A tyrosine stands out on the helical face of this target, a bAvd-like domain-containing protein, with small and nonpolar residues around it and a run of charged ones farther along.

Target sequence: MEPIEEATKCYDQMLIVERYERVISYLYPIAQSIPSKHGVAREMFLKCLLGQVELFIVAGKSNQVSKLYAAHAGLAMLRFWLRFLAGIQKPHAMTPHQVETAQVLIAEVGRILGSWIGRVNRKGQAGK

Starting antibody Fv: VH: EVQLVESGGGLIQPGGSLRLSCAASGLPIFINYMHWVRQAPGKGLEWVSVLYILGRISYADSVKGRFTISRNNSKNTLYLQMNSLRAEDTAIYYCARISVDESSSWGQGTLVTVSS VL: DIQMTQSPSSVSASVGDRVTITCRASQGISKFLAWYQQKPGKAPQLLIYAADKLQSGVPPRFSGSGSGTDFTLTITSLQPEDFASYYCQQQAVRPRLTFGGGTKVEIK

Co-folded model of the target and the binder:
Amino acid sequence: MEPIEEATKCYDQMLIVERYERVISYLYPIAQSIPSKHGVAREMFLKCLLGQVELFIVAGKSNQVSKLYAAHAGLAMLRFWLRFLAGIQKPHAMTPHQVETAQVLIAEVGRILGSWIGRVNRKGQAGK
Amino acid sequence: EVQLVESGGGLIQPGGSLRLSCAASGLPIFINYMHWVRQAPGKGLEWVSVLYILGRISYADSVKGRFTISRNNSKNTLYLQMNSLRAEDTAIYYCARISVDESSSWGQGTLVTVSS
Amino acid sequence: DIQMTQSPSSVSASVGDRVTITCRASQGISKFLAWYQQKPGKAPQLLIYAADKLQSGVPPRFSGSGSGTDFTLTITSLQPEDFASYYCQQQAVRPRLTFGGGTKVEIK
């Protein structure tokens, strides 16, 4: 692996983890307040929310585009849980405003991930 | 547009206490790494403290046990409570959001002078 | 803790000169290094992030290079507004951030 490509990979991992920590900081306290009646959904959401960090770190350490696509799938699952929790009533799990705010933060992470995937794909094509 | 405005600096005697504030607009401080950085007159920049995600905190060794970083999320304001002040704490204190990319932001600073 | 050794501590230079400032980390920090410019009485302003990426609005006469432990800030044609103090900062070991000791660029 070229030194420039390895250095770029390390930067992408640090940046995306830094941005994703904003998502955690917003959603983790909200998730802790989800009523116990929705405890299974809360647990699944928390596992998805926190587990996403592993997906980013694995992608950064591996230089495999498949790990980046796994991280992309993790973000898609997180967005699913947000929509699911927004639909839960009596008692409410998450407000539409909370979901909208979270989606804005997640979109920034998604843009960083998309750019990272694009760079890795171009390097793979050039290496043929 | 992100703006960070520090206040609460002034002249204080050694052993005294002072509370600095940093009012933020254009960013929610509770989802950002918020730092205090100081600069003694004619000297370089010295990192002081950070409020990390989910309320995790770290301090420079020189201020541990004397300074306390905190925040009020409803006022979007970061604080630095400074106790047992010493002459070497004399500095301009900056509030900053520091990031690995170009999104880092700094306030203009507030002067703290610790002198008899 | 990571120590950041910045040199020189000061440099006297004329407009149009090439100025080179170096920063060394006590352990590898990859490309997680920022350069700041500070004019007297002002807050630091970000010049370069990720070792070699220019902040928006920074003139192309500024450049950064390096990875690992050794980093360089270069001003290729010094202008009157460039007389200021410059600091490197590591961002690899968190949450504790560390600054270099600074370099004052003065008019000769």

Numbering is sequential along each chain. At the start, the light chain and heavy CDR-H3 met around that tyrosine, target Y11, and nearby M14 and L15. Polar side chains faced target E18, R19, E21 and R22, while heavy CDR-H1 and CDR-H2 reached target S25, Y26, Y28 and P29. All structures and binding effects here were computed rather than measured, and may be mistaken.

## Heavy L54->W

With heavy L54->W, in CDR-H2, predicted binding was weaker. The leucine had rested against target Y28 and P29, but the tryptophan variant could not be placed with confidence. The indole may have been too bulky, though that is only a guess.

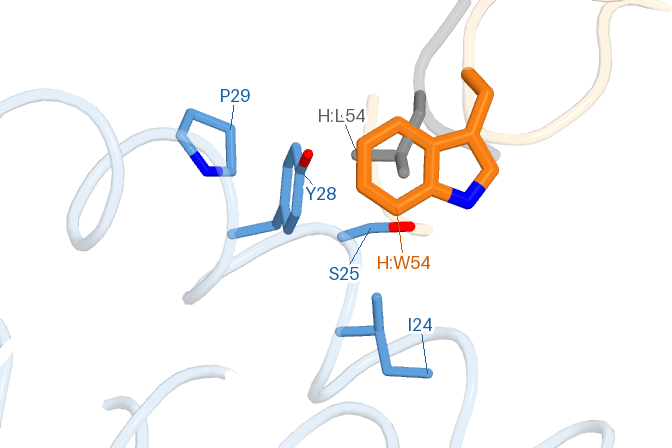
Heavy L54->W beside target I24, S25, Y28 and P29, with the old side chain gray, the new one orange and target residues blue. Throughout, dashed lines are the polar contacts of just the one model drawn; the text counts only contacts that most of the models share.

## Light S30->I

Light S30->I, in CDR-L1, ranked about the same. Serine had only grazed target A7 and C10, and isoleucine settled against both. The added nonpolar contact brought no clear benefit, so the starting antibody remained the working design.

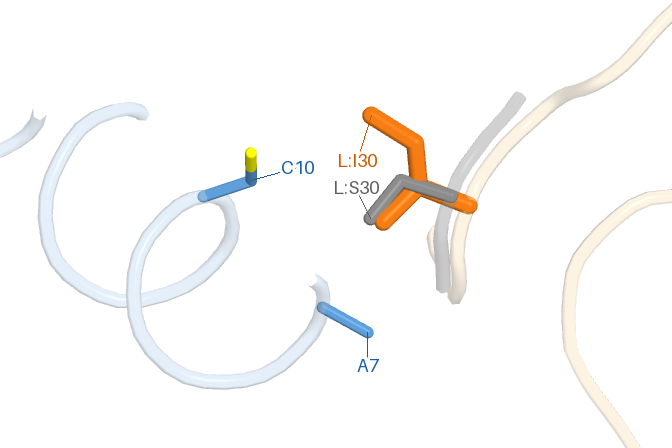
Light S30->I with target A7 and C10.

## Heavy Y33->F

Heavy Y33->F, in CDR-H1, was expected to reduce affinity. The tyrosine had both leaned on target E21 and hydrogen-bonded to it. Phenylalanine lacks the hydroxyl, which suggests that bond mattered, although the variant's pose was too uncertain to confirm it.

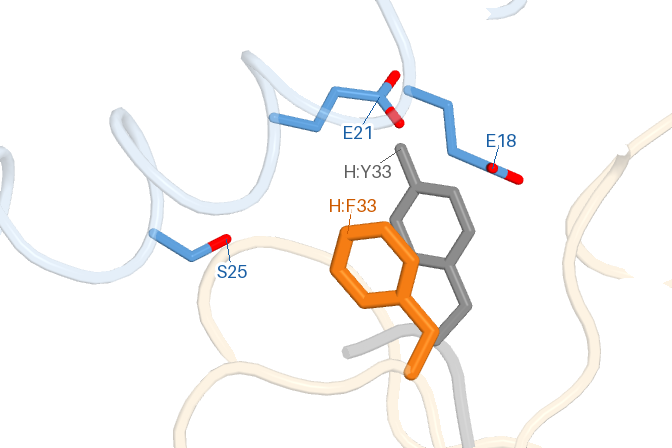
Heavy Y33->F near target E18, E21 and S25.

## Light R94->H

The modelled interaction got far weaker with light R94->H, in CDR-L3. Arginine had formed a salt bridge with target E18. Histidine is shorter and mostly neutral, so it probably could not replace that pairing, but no reliable pose emerged.

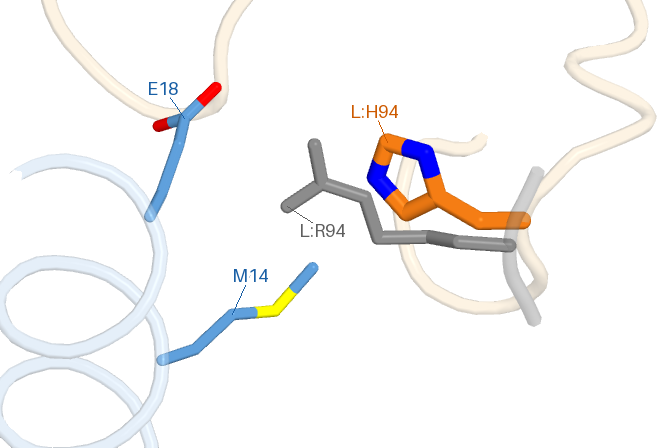
Light R94->H near target M14 and E18.

## Light K31->I

For light K31->I, in CDR-L1, the predicted effect was positive, and the variant became the working design. Lysine had just brushed target A7, whereas isoleucine packed against A7 and Y11. A branched hydrocarbon plausibly suited that methyl group and aromatic ring better than a flexible, charged chain.

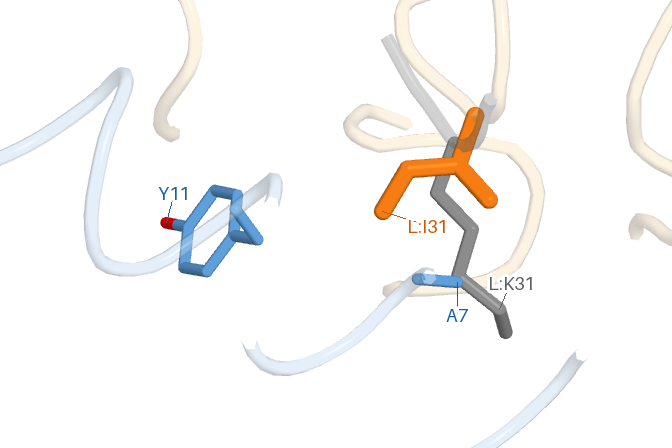
Light K31->I with target A7 and Y11.

## Light F32->N + light A92->Y

Light F32->N + light A92->Y ranked better, and both mutations were carried forward. In CDR-L1, phenylalanine had covered target C10, Y11 and M14, while asparagine kept only M14. In CDR-L3, tyrosine skimmed M14 much as alanine had. These contacts do not explain the gain, and neither mutation was tested alone.

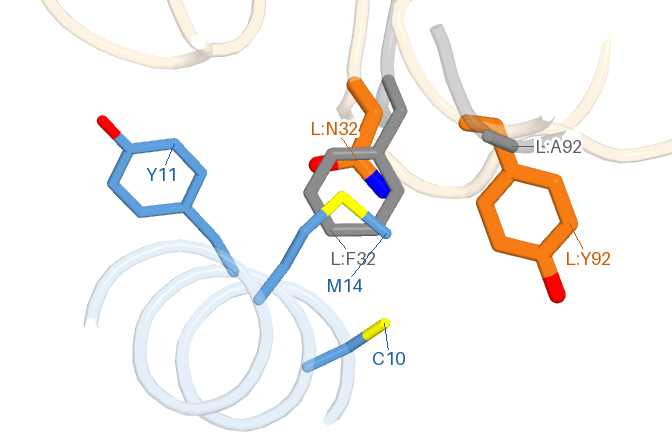
Light F32->N + light A92->Y near target C10, Y11 and M14.

## Heavy F30->V + light Y49->F

Predicted binding was weaker with heavy F30->V + light Y49->F. In CDR-H1, the smaller valine gave up phenylalanine's packing on target Y26, and neighbouring heavy I31 came away from target S25 and L105. Light position 49, in the framework, lay against target Y11 with either ring. The heavy mutation looks the likelier cause, but the pair was not separated.

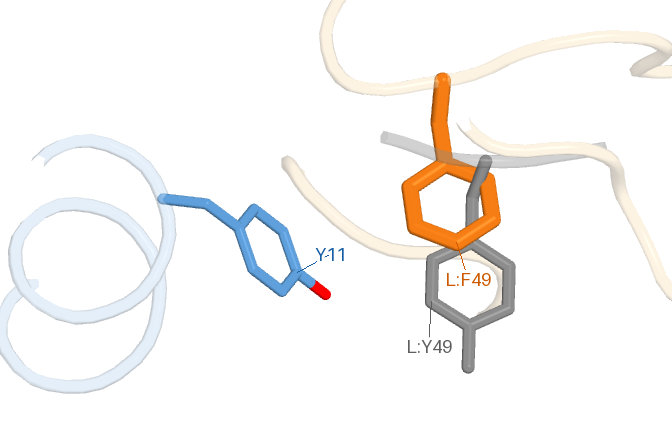
Light Y49->F with target Y11.

## Heavy V100->G + light I31->L

Heavy V100->G + light I31->L ranked worse. In CDR-H3, glycine kept the backbone hydrogen bonds to target Y11 and E18 but lost valine's packing on Y11, M14, L15 and E18. The light-chain leucine stayed on target A7 while trading Y11 for T8, and light S30 picked up target C10. Both mutations removed cover from Y11, so either could have contributed.

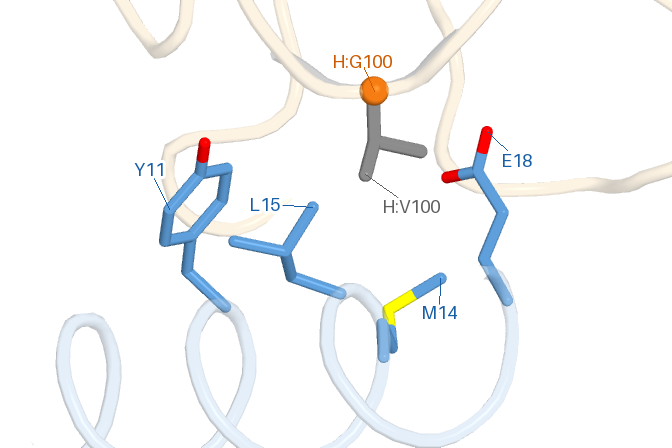
Heavy V100->G near target Y11, M14, L15 and E18.

## Light Q91->L

The predicted effect of light Q91->L, in CDR-L3, was negative. Glutamine had made only glancing contact with target M14, and leucine made none that lasted. Heavy I31 also lost target S25, but such small changes offer no clear explanation.

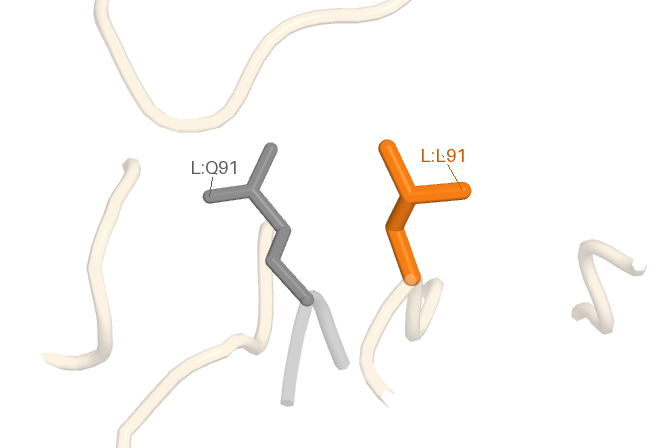
Light Q91->L, with no target residue near enough to be drawn.

## Heavy D101->W

Heavy D101->W, in CDR-H3, was expected to reduce affinity. Aspartate had touched target L15 and formed a salt bridge with R19, despite lying near the like-charged E18. Tryptophan spread over target Y11, M14, L15 and E18 and made a backbone hydrogen bond to Y11. Meanwhile heavy V100 lost M14, L15 and its backbone bond to E18, and heavy E102 moved onto L15 and R19, close to E18's negative charge. The large ring apparently displaced its neighbour as well as sacrificing the salt bridge.

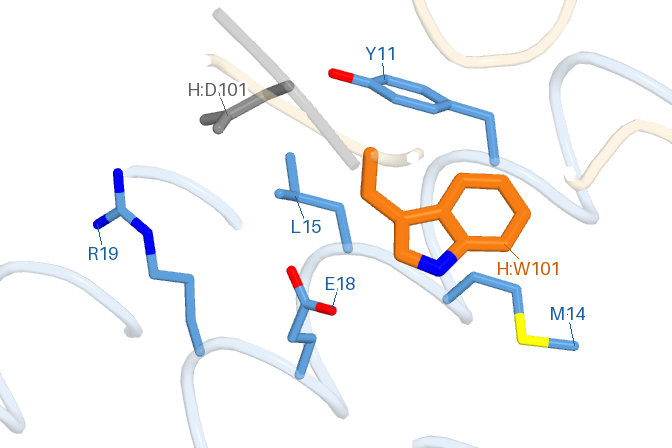
Heavy D101->W with target Y11, M14, L15, E18 and R19.

## Heavy V100->L

With heavy V100->L, the modelled interaction got stronger, giving a new working design. Leucine kept the backbone bonds to target Y11 and E18 and packed on M14, L15 and E18, though no longer on Y11. Light S30 gained a hydrogen bond to the backbone of target A7, while light N32 left M14. The longer aliphatic side chain may have filled the space by M14 and L15 more snugly.

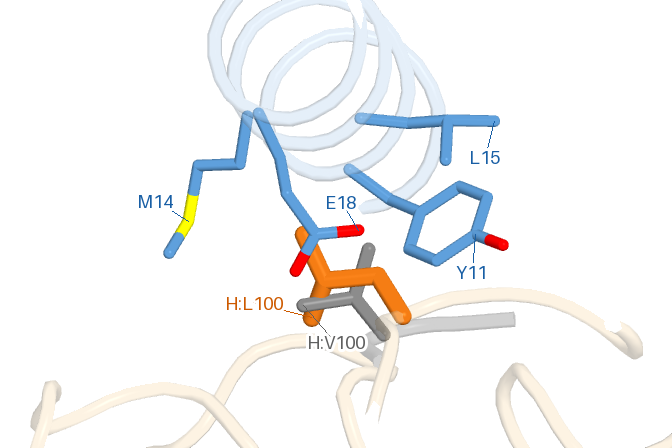
Heavy V100->L with target Y11, M14, L15 and E18.

## Heavy N32->Y

Heavy N32->Y, in CDR-H1, left predicted binding essentially unchanged and was not kept. Asparagine's hydrogen bond to target R22 gave way to tyrosine packing on the same residue, and heavy R97 no longer sat near R22's like charge. Aromatic rings often lie well against arginine, so the exchange may have been roughly even.

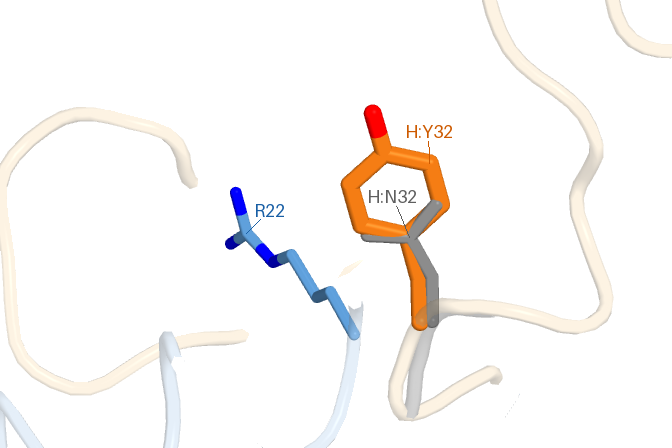
Heavy N32->Y with target R22.

## Heavy N32->S

Heavy N32->S ranked worse. Serine held no lasting contact with the target, and heavy I31 lost its packing on target S25, Y26 and L105. New backbone bonds, from heavy F30 to target S25 and heavy I31 to target R22, evidently did not compensate, nor did heavy Y33 meeting target E18. Position 32 seemed to need enough length to reach R22, as asparagine and tyrosine had.

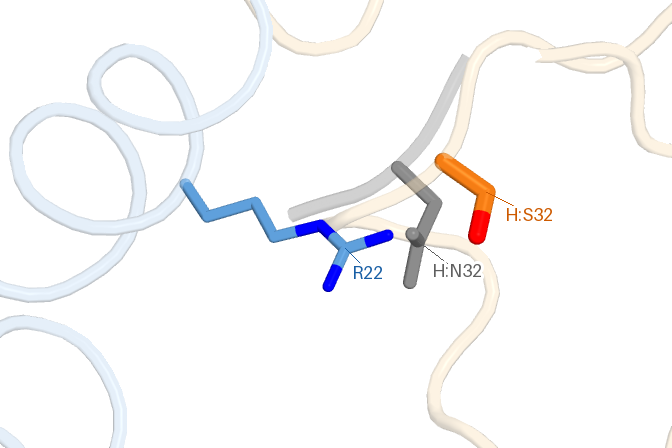
Heavy N32->S near target R22.

## Light R94->G

Light R94->G made predicted binding far weaker. Glycine lost both the salt bridge and the packing on target E18, and heavy Y33 stopped packing on target E21. Light S30 and N32 gained contact with target C10 and M14, respectively, to little avail. Together with the histidine variant, this pointed to a need for a long, positively charged side chain opposite E18.

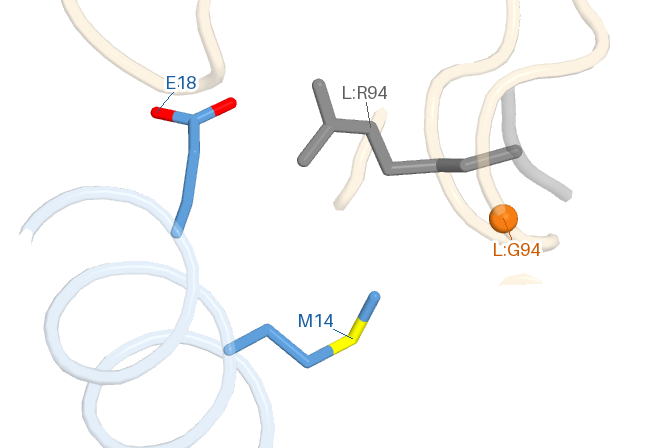
Light R94->G near target M14 and E18.

## Heavy E102->R

The predicted effect of heavy E102->R, in CDR-H3, was about neutral, and the working design stayed as it was. Neither side chain engaged the target consistently, which probably explains why reversing the charge mattered so little.

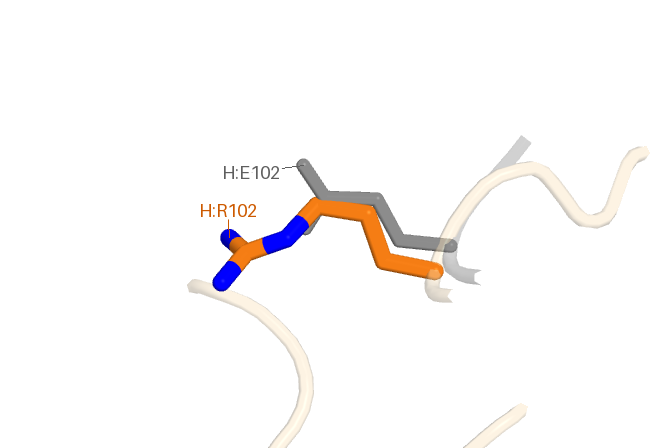
Heavy E102->R, with no target residue within drawing range.

## Heavy S103->W

Heavy S103->W, in CDR-H3, ranked level with the working design and was set aside. Serine had scarcely reached target R19 and R22, whereas tryptophan lay against both and against E108. However, packing was lost between heavy Y33 and target E21 and between light R94 and target E18, perhaps cancelling the gain.

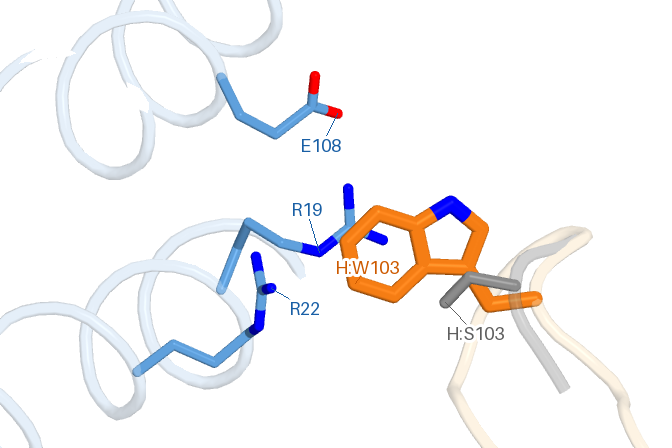
Heavy S103->W with target R19, R22 and E108.

## Heavy I29->V + light Q91->L

With heavy I29->V + light Q91->L, the modelled interaction hardly changed, and neither mutation was adopted. Heavy position 29, in CDR-H1, stayed clear of the target, and light position 91 only brushed target M14 before and after. Heavy L54 gained target S25, and light S30 gained target C10. Light Q91->L alone had ranked worse in an earlier working design, and the contacts do not show whether the new background or the second mutation made the difference.

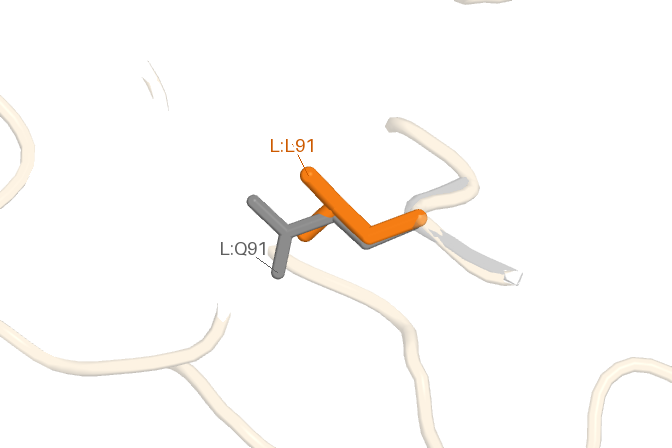
Light Q91->L, with no target residue close enough to appear.

## The antibody and its site

The best design carried heavy V100->L + light K31->I + light F32->N + light A92->Y. Its predicted binding was far stronger than the starting antibody's, and its interface was modelled with confidence, with light Y92 now resting against target M14.

Final sequence: VH: EVQLVESGGGLIQPGGSLRLSCAASGLPIFINYMHWVRQAPGKGLEWVSVLYILGRISYADSVKGRFTISRNNSKNTLYLQMNSLRAEDTAIYYCARISLDESSSWGQGTLVTVSS VL: DIQMTQSPSSVSASVGDRVTITCRASQGISINLAWYQQKPGKAPQLLIYAADKLQSGVPPRFSGSGSGTDFTLTITSLQPEDFASYYCQQQYVRPRLTFGGGTKVEIK

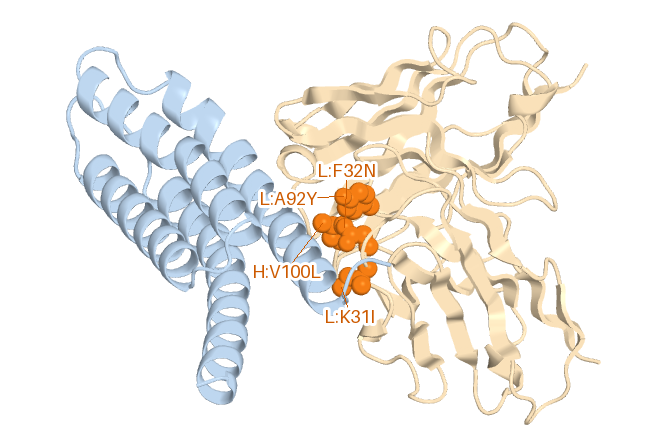
The whole final complex, with the target pale blue, the antibody pale orange and side chains that differ from the start as orange spheres.

The predictions favor medium-sized aliphatic side chains on the target's nonpolar patch: isoleucine at light 31 against A7 and Y11, and leucine at heavy 100 against M14 and L15, with its backbone bonded to Y11 and E18. Light N32 and Y92 were favored as a pair.

Along the charged stretch, they favor matched partners, above all arginine at light 94 for target E18. Aspartate at heavy 101 suits target R19, tyrosine at heavy 33 supplies a hydroxyl for E21, and asparagine or tyrosine at heavy 32 reaches R22. Beyond that, they support keeping nonpolar heavy F30, I31 and L54 against target Y26, L105, Y28 and P29.

They argue against removing those polar partners, shrinking side chains that already pack, or putting tryptophan at heavy 54 or 101. Extra contact alone, as at light 30 or heavy 103, brought no predicted gain.